# Fitting a nanobody to a helical surface of mixed chemistry

A surface that mixes oily and charged side chains poses two problems at once. A binder must fit the nonpolar groups closely enough to displace water, and it must compensate any charged group that loses water in the process. The target here, an HTH domain-containing protein from Cytophagales, presents such a site, with aliphatic, aromatic, acidic and basic residues lying side by side, mostly on helices.

Target sequence: MDFITYATRLEYLIDLARKDKIPSPHILGKKFECSERTVRRMINVLRDKGFVIKYDAKNQKYSCLKS

Starting nanobody (VHH): EVQLLESGGGEVQPGGSLRLSCAASGFTVSNSPMSWYRQAPGKQREWVSYIIYIDLTDYAESVKGRFTISRDNAKNTLYLQMSSLRAEDTAVYYCAKISYKDVYRTITEDDLVWGQGTLVTVKP

The two are predicted to dock like this:
């Protein structure tokens, strides 16, 4: 994934995090044409920036708490 | 109409510092992913840095620790602070804005709005 595409997708994920609307890693992996590991890495970038993002593995669902 | 105007280029000695500016009009700098690219004589244009929401930034490996991207929302201006400059940093520097936002496809240089560029020359 080139740098500007990556940056644009991070901005999209930030917007989704603010709305508590982050899709599962499977859905995002399909949309971004990347691995689920890459998706989880991108979510960790958001966590490093202070977003509180929990993942419920049983329901394959992210939940985002207001910071 | 979206327009970008770079300034601040010039000649500098090795180890010197320079700050580039990119004055933007037609959009708000803080609401868009912004980037710097550069093109050395006879070479392809290469990515230098980006800044996105909450001042999340990244840099090309060759400039990490020496360059800092930032912005001033009151002046609607993007900056690139360059320090510890080297001969290989000699290039025309461009700021760029993404004009197309399809998260489903790879963005190419044709999807960006470009400034005219500003020349930075690091003397041998």
């Amino acid at each position: 994934m080139d740098f500007i595409t990556y940056a644009t997708r991070l901005e999209y994920l930030i917007d989704l995090a603010r709305k508590d609307k982050i899709p599962s890693p499977h859905i995002l992996g399909k949309k971004f044409e990347c691995s689920e590991r890459t998706v989880r890495r991108m979510i960790n970038v958001l966590r490093d920036k202070g977003f509180v993002i929990k993942y419920d593995a049983k329901n394959q669902k992210y939940s985002c708490l207001k910071s | 109409e979206v327009q970008l105007l770079e300034s601040g280029g010039g000649e500098v000695q090795p180890g010197g510092s320079l700050r580039l500016s990119c004055a933007a009009s037609g959009f708000t700098v803080s609401n868009s992913p912004m980037s710097w690219y550069r093109q050395a004589p006879g070479k392809q244009r290469e990515w230098v840095s980006y800044i996105i929401y909450i001042d999340l930034t990244d840099y090309a490996e060759s400039v990490k620790g020496r360059f800092t991207i930032s912005r001033d929302n009151a002046k609607n201006t993007l900056y690139l602070q360059m320090s510890s400059l080297r001969a290989e940093d000699t290039a025309v520097y461009y700021c760029a804005k993404i004009s197309y936002k399809d998260v489903y496809r790879t963005i190419t240089e044709d999807d960006l709005v470009w400034g005219q560029g500003t020349l930075v020359t690091v003397k041998p």

All structures here come from a model, and the effects on binding are predicted from those structures rather than measured. Residues are numbered sequentially along each chain, without an antibody numbering scheme.

At the start, the binder's CDR2 lies against the target's A7, L10, E11, I14 and R18 and reaches its V45, K49 and F51. CDR3 meets the target's I4, T5, T8, R9, Y12 and K31. P33 of CDR1 rests on target E11, and framework W47 on target F3. Each trial edits the baseline, meaning the best design so far, and is compared with it.

## 1. I98D/R105Y

With I98D/R105Y, both in CDR3, the design is expected to be a weaker binder. In the baseline, binder I98 rests against target I4, while R105 only grazes the target's T5 and R9. The variant has no reliable modelled pose. A carboxylate beside a hydrocarbon side chain is plausibly costly, but the two edits cannot be separated, and neither is kept.

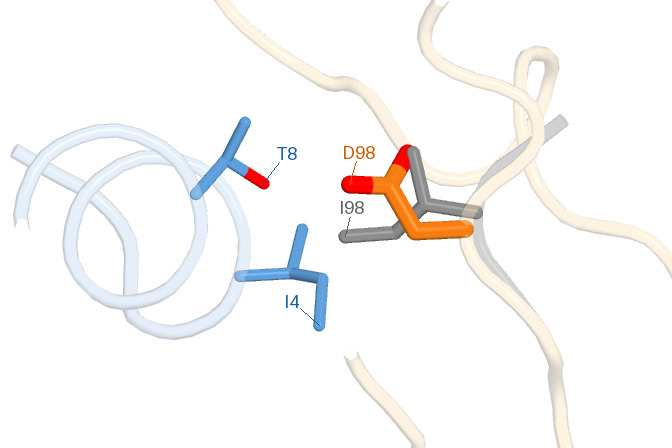
I98D near target I4 and T8, with the variant laid onto the baseline's pose and the old side chain in gray, the new one in orange and target residues in blue. In every panel, a dashed line is a polar contact in that particular model; the discussion ignores those that don't recur across predictions.

## 2. I98V

I98V is expected to give a stronger binder, and it becomes the baseline. Valine keeps isoleucine's branched, nonpolar character with one carbon fewer, and it still lies against target I4. The unchanged contact does not explain the gain, though the smaller side chain may fit more easily.

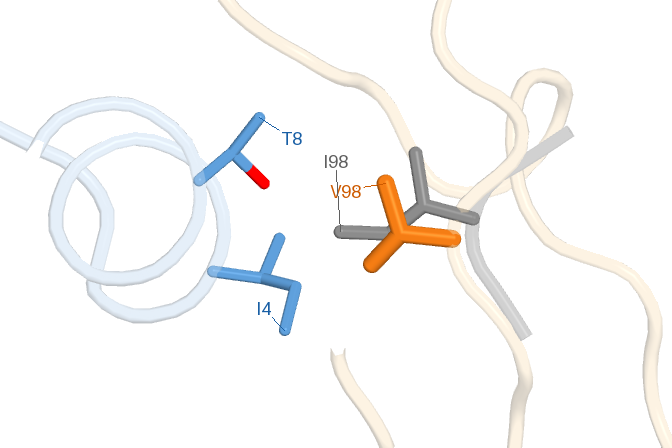
I98V beside target I4 and T8.

## 3. L56I/V98F

The L56I/V98F variant is expected to be a weaker binder and is set aside. Before the edits, L56 in CDR2 touches the target's V45 and K49, and V98 touches its I4. Afterwards the binder cannot be placed with confidence. Phenylalanine may be too bulky where valine outperforms isoleucine, although the shifted branch at 56 could also contribute.

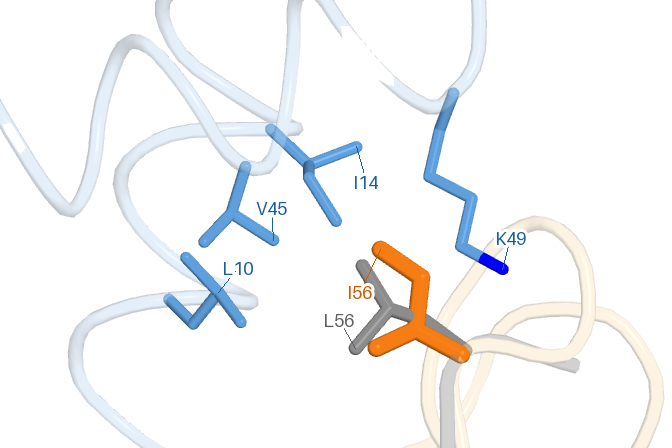
L56I with target L10, I14, V45 and K49.

## 4. S35K/Y100R

S35K/Y100R is expected to make a far weaker binder, so the baseline stands. S35 in CDR1 has only a glancing contact with target I4, as Y100 in CDR3 does with target T8. No dependable pose emerges for the variant. One possibility is that a long, charged lysine is hard to accommodate beside the target's nonpolar I4.

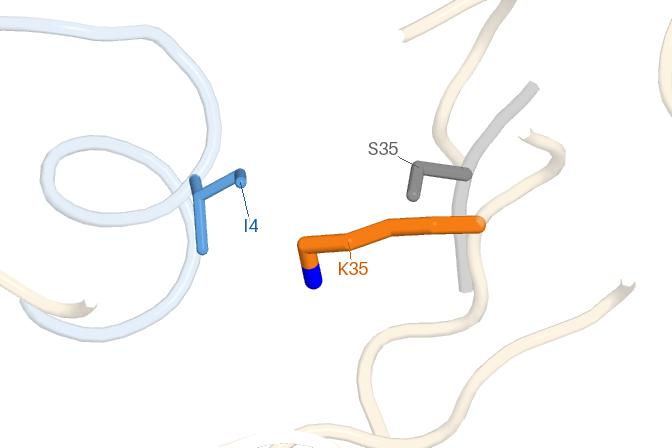
S35K beside target I4.

## 5. Y100N/Y104W

After Y100N/Y104W, the design is expected to be about as strong a binder as before, and the edits are not retained. Binder N100 makes no lasting target contact. W104 covers the target's Y12, K31 and F32 as tyrosine does, but lacks its hydrogen bonds to target R9 and Y12. Binder Y53 also loses its hydrogen bond to target R18. In exchange, binder K101 forms a salt bridge with target E11, and V103 settles against target T8 and R9. The gains and losses may roughly cancel.

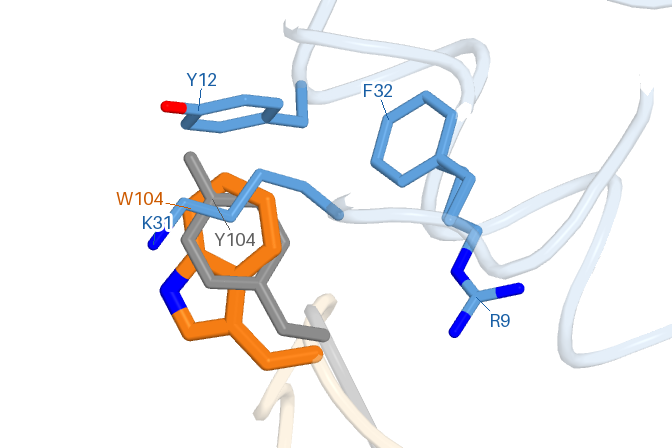
Y104W among target R9, Y12, K31 and F32.

## 6. S32Y/Y53K

S32Y/Y53K is expected to yield a far stronger binder, and both edits enter the baseline. In CDR2, Y53 lies along the target's E11, I14 and R18 and hydrogen-bonds to that arginine. K53 preserves a backbone hydrogen bond to target E11 and adds a salt bridge to target D15, at the price of approaching the like charge of R18. Elsewhere, binder V103 gains target F32, and Y104 stops packing against target Y12.

Binder residue 32 only brushes target E11 before and after. The new charge pair is therefore the likelier explanation, though this trial does not isolate it.

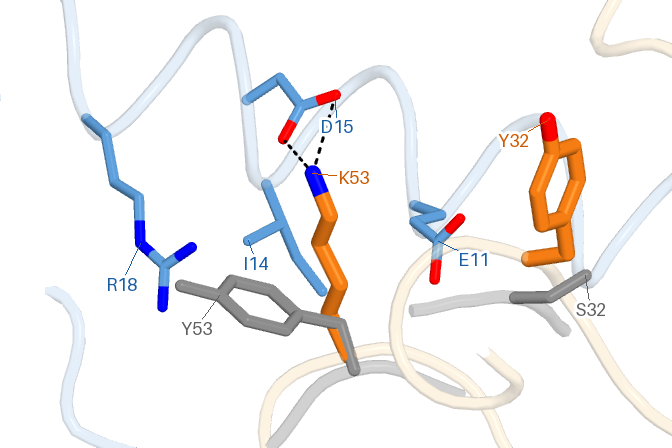
Y53K and S32Y with target E11, I14, D15 and R18.

## 7. K53W

With K53W alone, a far weaker binder is expected, and lysine stays. Tryptophan retains the backbone hydrogen bond to target E11 and spreads over the target's E11, I14, D15 and R18, but cannot form the salt bridge. This suggests that complementing the acidic residues matters more here than covering them with a large ring.

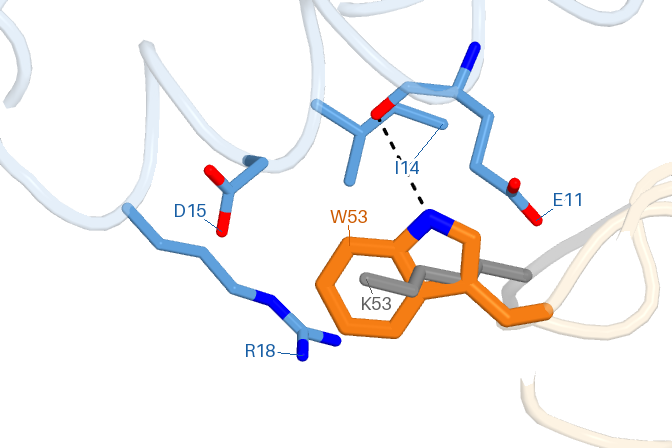
K53W facing target E11, I14, D15 and R18.

## 8. I52L

The I52L design is expected to be a far weaker binder and is dropped. Both isomers contact the target's A7, L10 and E11. Binder P33 loses target T8, while Y104 regains packing with target Y12. These modest shifts do not readily explain so large an effect. Isoleucine branches nearer the backbone than leucine, and that particular shape may be what seats CDR2 against the helix.

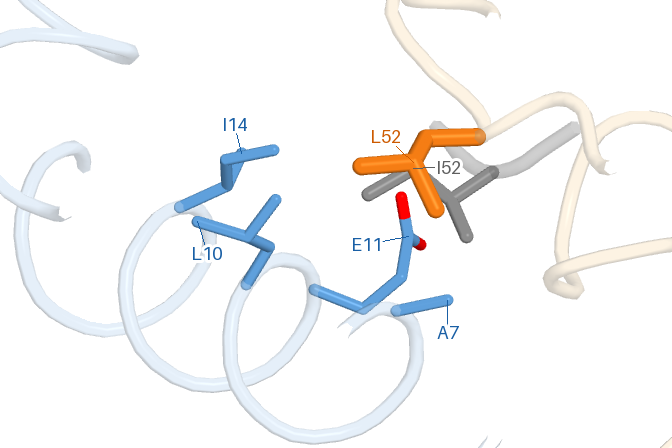
I52L against target A7, L10, E11 and I14.

## 9. K101Y/L112P

K101Y/L112P, a pair in CDR3, is expected to produce a far weaker binder and is not carried forward. In the current baseline, binder K101 forms a salt bridge with target E11, and L112 skims target I4. The variant's pose is uncertain. Tyrosine removes the positive charge, while proline restricts the backbone and may reshape the loop, so either edit could be responsible.

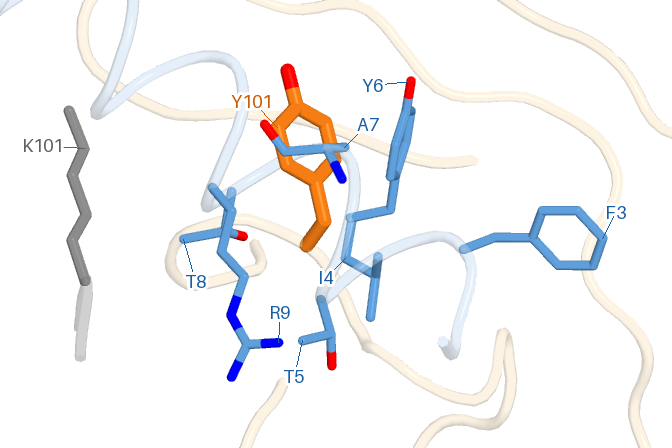
K101Y, with the variant laid onto the baseline's pose, and target residues F3 through R9.

## 10. I52F

I52F is expected to make the nanobody a far weaker binder, so isoleucine remains. The ring keeps the target's A7, L10 and E11 and also reaches its I14. Binder Y50, D58 and Y100 pick up target I4, F3 and T8 respectively, but P33 loses target T8 and I54 loses target K49. The extra bulk seems to shift the interface, a reminder that added contacts need not mean a better fit.

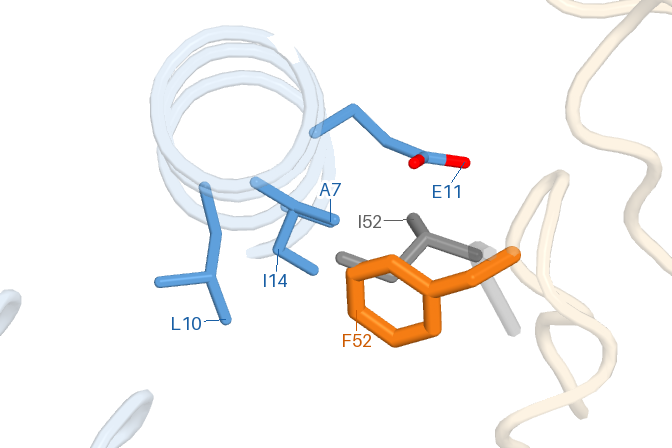
I52F against target A7, L10, E11 and I14.

## 11. S35Y/K53P

The pair S35Y/K53P is expected to give a far weaker binder and is discarded. Binder Y35 presses against target I4 and A7 and hydrogen-bonds to the backbone of I4 and to T8. P53 still touches target E11, but gives up both the backbone hydrogen bond there and the salt bridge to target D15. Proline has neither an amide hydrogen nor a charge.

Binder Y37 and Y104 gain packing, while P33, I52 and V98 lose target T8, E11 and I4 respectively. Both the missing polar bonds and crowding at 35 are plausible causes.

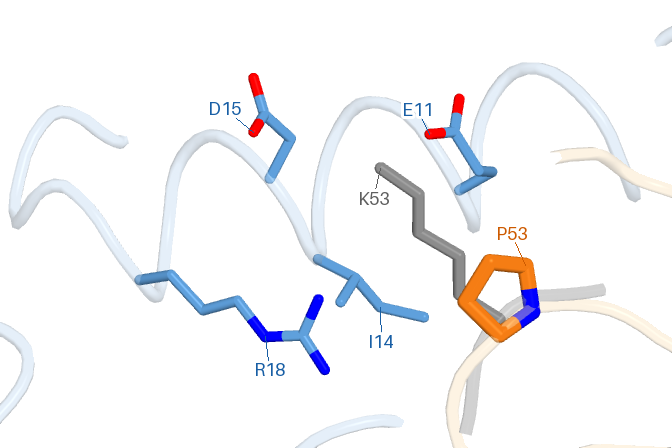
K53P facing target E11, I14, D15 and R18.

## 12. S35G/K53H

For S35G/K53H, the expectation is a far weaker binder, leaving the baseline unchanged. Glycine gives up serine's slight contact with target I4. H53 keeps the backbone hydrogen bond to target E11, adds hydrogen bonds to the target's E11 and R18, and touches its I14. Histidine is mostly neutral at physiological pH, and these bonds may not replace the salt bridge to target D15. Glycine could also loosen the binder's own structure.

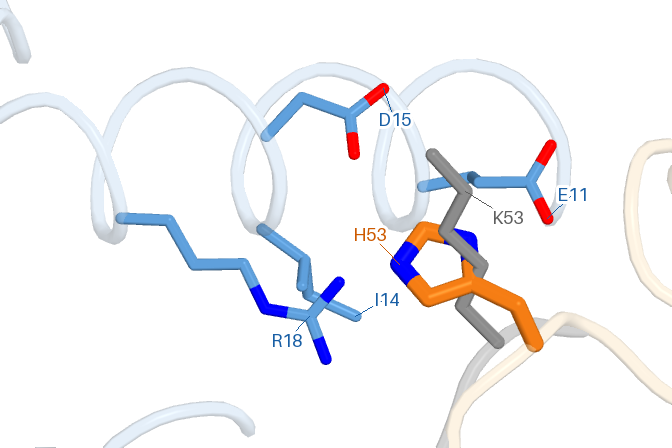
K53H facing target E11, I14, D15 and R18.

## 13. I52V/L56H

With I52V/L56H in CDR2, the design is expected to be a weaker binder, and neither edit is kept. Valine holds target A7 and E11 but no longer reaches L10. H56 touches target V45 as well as K49, whereas the baseline's leucine rests on K49 only. Binder Y50 gains target Y6, and V103 loses target F32. An underfilled space at 52 is a reasonable inference, though histidine may share the cost.

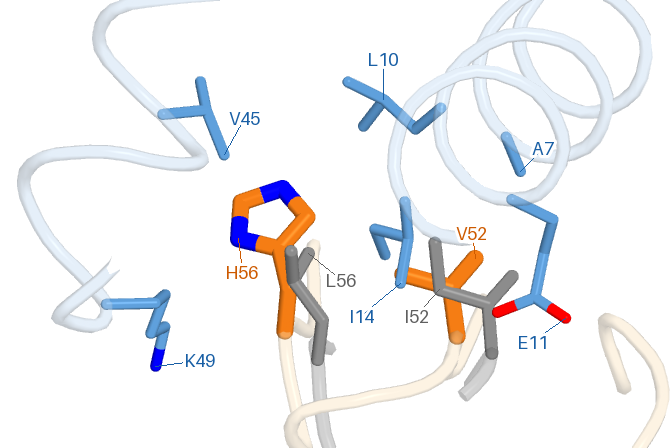
I52V and L56H with target A7, L10, E11, I14, V45 and K49.

## 14. S35W

S35W on its own is expected to result in a far weaker binder, so serine stays. Tryptophan lies against target I4 and A7, and binder Y37 also meets that I4. As in trial 11, however, binder P33 loses target T8 and V98 loses target I4. The repeated pattern suggests that a large residue at 35 makes its contacts at its neighbours' expense.

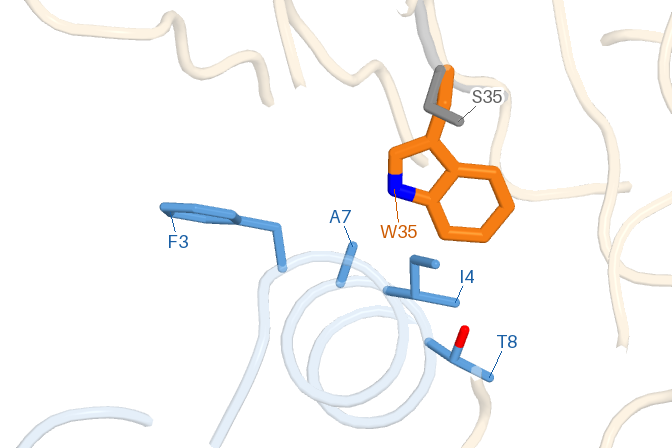
S35W near target F3, I4, A7 and T8.

## 15. Y32F

Y32F is expected to leave the binder about equally strong, and the baseline keeps tyrosine. Either ring only grazes target E11, and binder Y104 gains a hydrogen bond to target K31. The hydroxyl at binder position 32 appears to contribute little.

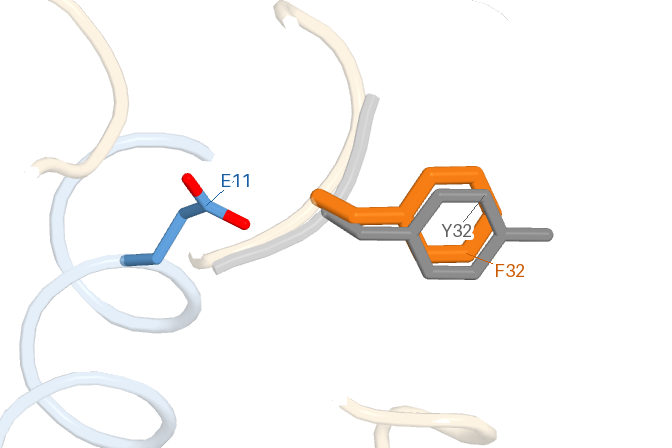
The binder's Y32F edit beside target E11.

## 16. Y100T/Y104E

The Y100T/Y104E variant is expected to be a stronger binder and becomes the baseline. Binder Y104 hydrogen-bonds to target Y12 and rests on target K31. E104 gives up that hydrogen bond but stays against the lysine and forms a salt bridge with it. Binder V103 now touches target K31 too. T100 brushes target T8, where Y100 has no consistent contact. Charge pairing is a plausible source of the gain, but the edits are not tested separately.

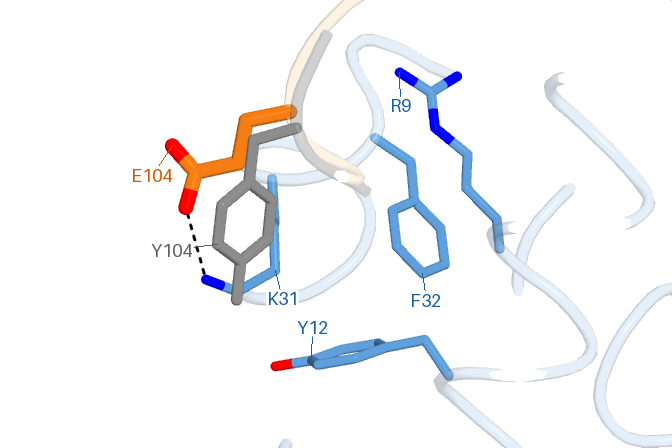
Y104E among target R9, Y12, K31 and F32.

## 17. Y32T/T106E

With Y32T/T106E, a binder of similar strength is expected, and the edits are not adopted. Binder residue 32 remains at the fringe of target E11. Residue 106 still skims target T5 and R9, though no longer D2, and binder V103 loses target T8. The new glutamate forms no salt bridge with target R9, so an opposite charge nearby does not guarantee a pairing. The tolerance at 32 also points toward K53 as the main contributor in trial 6.

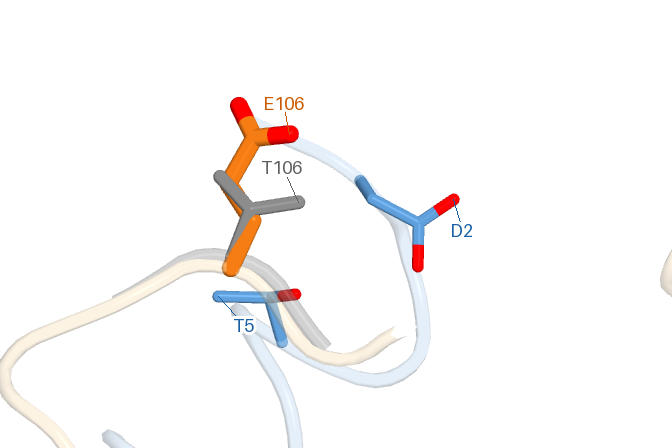
T106E near target D2 and T5.

## 18. Y50L/E104W

Y50L/E104W is expected to make a far weaker binder, and the baseline holds. In CDR2, L50 touches target F3 and A7, as tyrosine does. W104 stays against target K31 but has no charge to pair with it. Binder K53 loses its packing against target D15, and L56 gains target V45. The lost salt bridge at 104 probably contributes, and leucine may also be a poor substitute for the flat ring at 50.

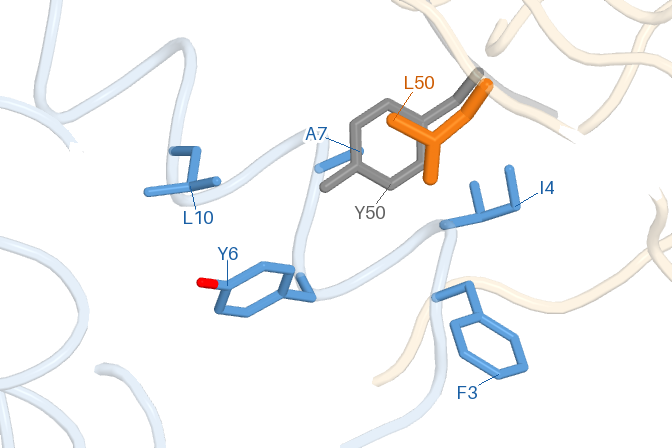
Y50L with target F3, I4, Y6, A7 and L10.

## What this target wants from a binder

The best design overall is that of trial 16, carrying S32Y/Y53K/I98V/Y100T/Y104E. It is expected to be a far stronger binder than the start, and its interface is modelled with confidence.

Final sequence: EVQLLESGGGEVQPGGSLRLSCAASGFTVSNYPMSWYRQAPGKQREWVSYIIKIDLTDYAESVKGRFTISRDNAKNTLYLQMSSLRAEDTAVYYCAKVSTKDVERTITEDDLVWGQGTLVTVKP

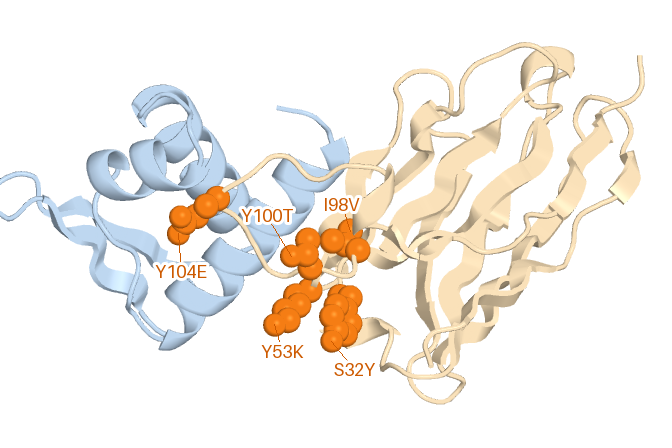
The whole final complex, with the target in pale blue, the binder in pale orange and the side chains that differ from the start as orange spheres.

The predictions favor closely sized nonpolar side chains along the target's helical face. Binder position 52 does best with isoleucine against target A7, L10, E11 and I14, and position 98 with valine near target I4. Around them, binder Y37, W47 and Y50 cover the target's F3, I4 and A7, P33 meets its T8 and E11, and I54 and L56 reach its K49. Binder V103 and I107 combine packing with backbone hydrogen bonds to target R9 and T5, although no edit tests them directly.

They also favor complementary charges: lysine at binder position 53 for target D15 and, on the less direct evidence of paired edits, glutamate at 104 for target K31. Keeping binder Y50, K101 and L112 is prudent, since each is replaced only in a pair that fares far worse. Binder positions 32 and 106 appear tolerant.

The predictions disfavor bulk at binder position 35, where serine remains the best residue tried, a change of shape at 52, and loss of the positive charge at 53. Charged or aromatic residues at 98 are also suspect. On this surface, matching size and charge is predicted to serve better than adding large rings to gain contact.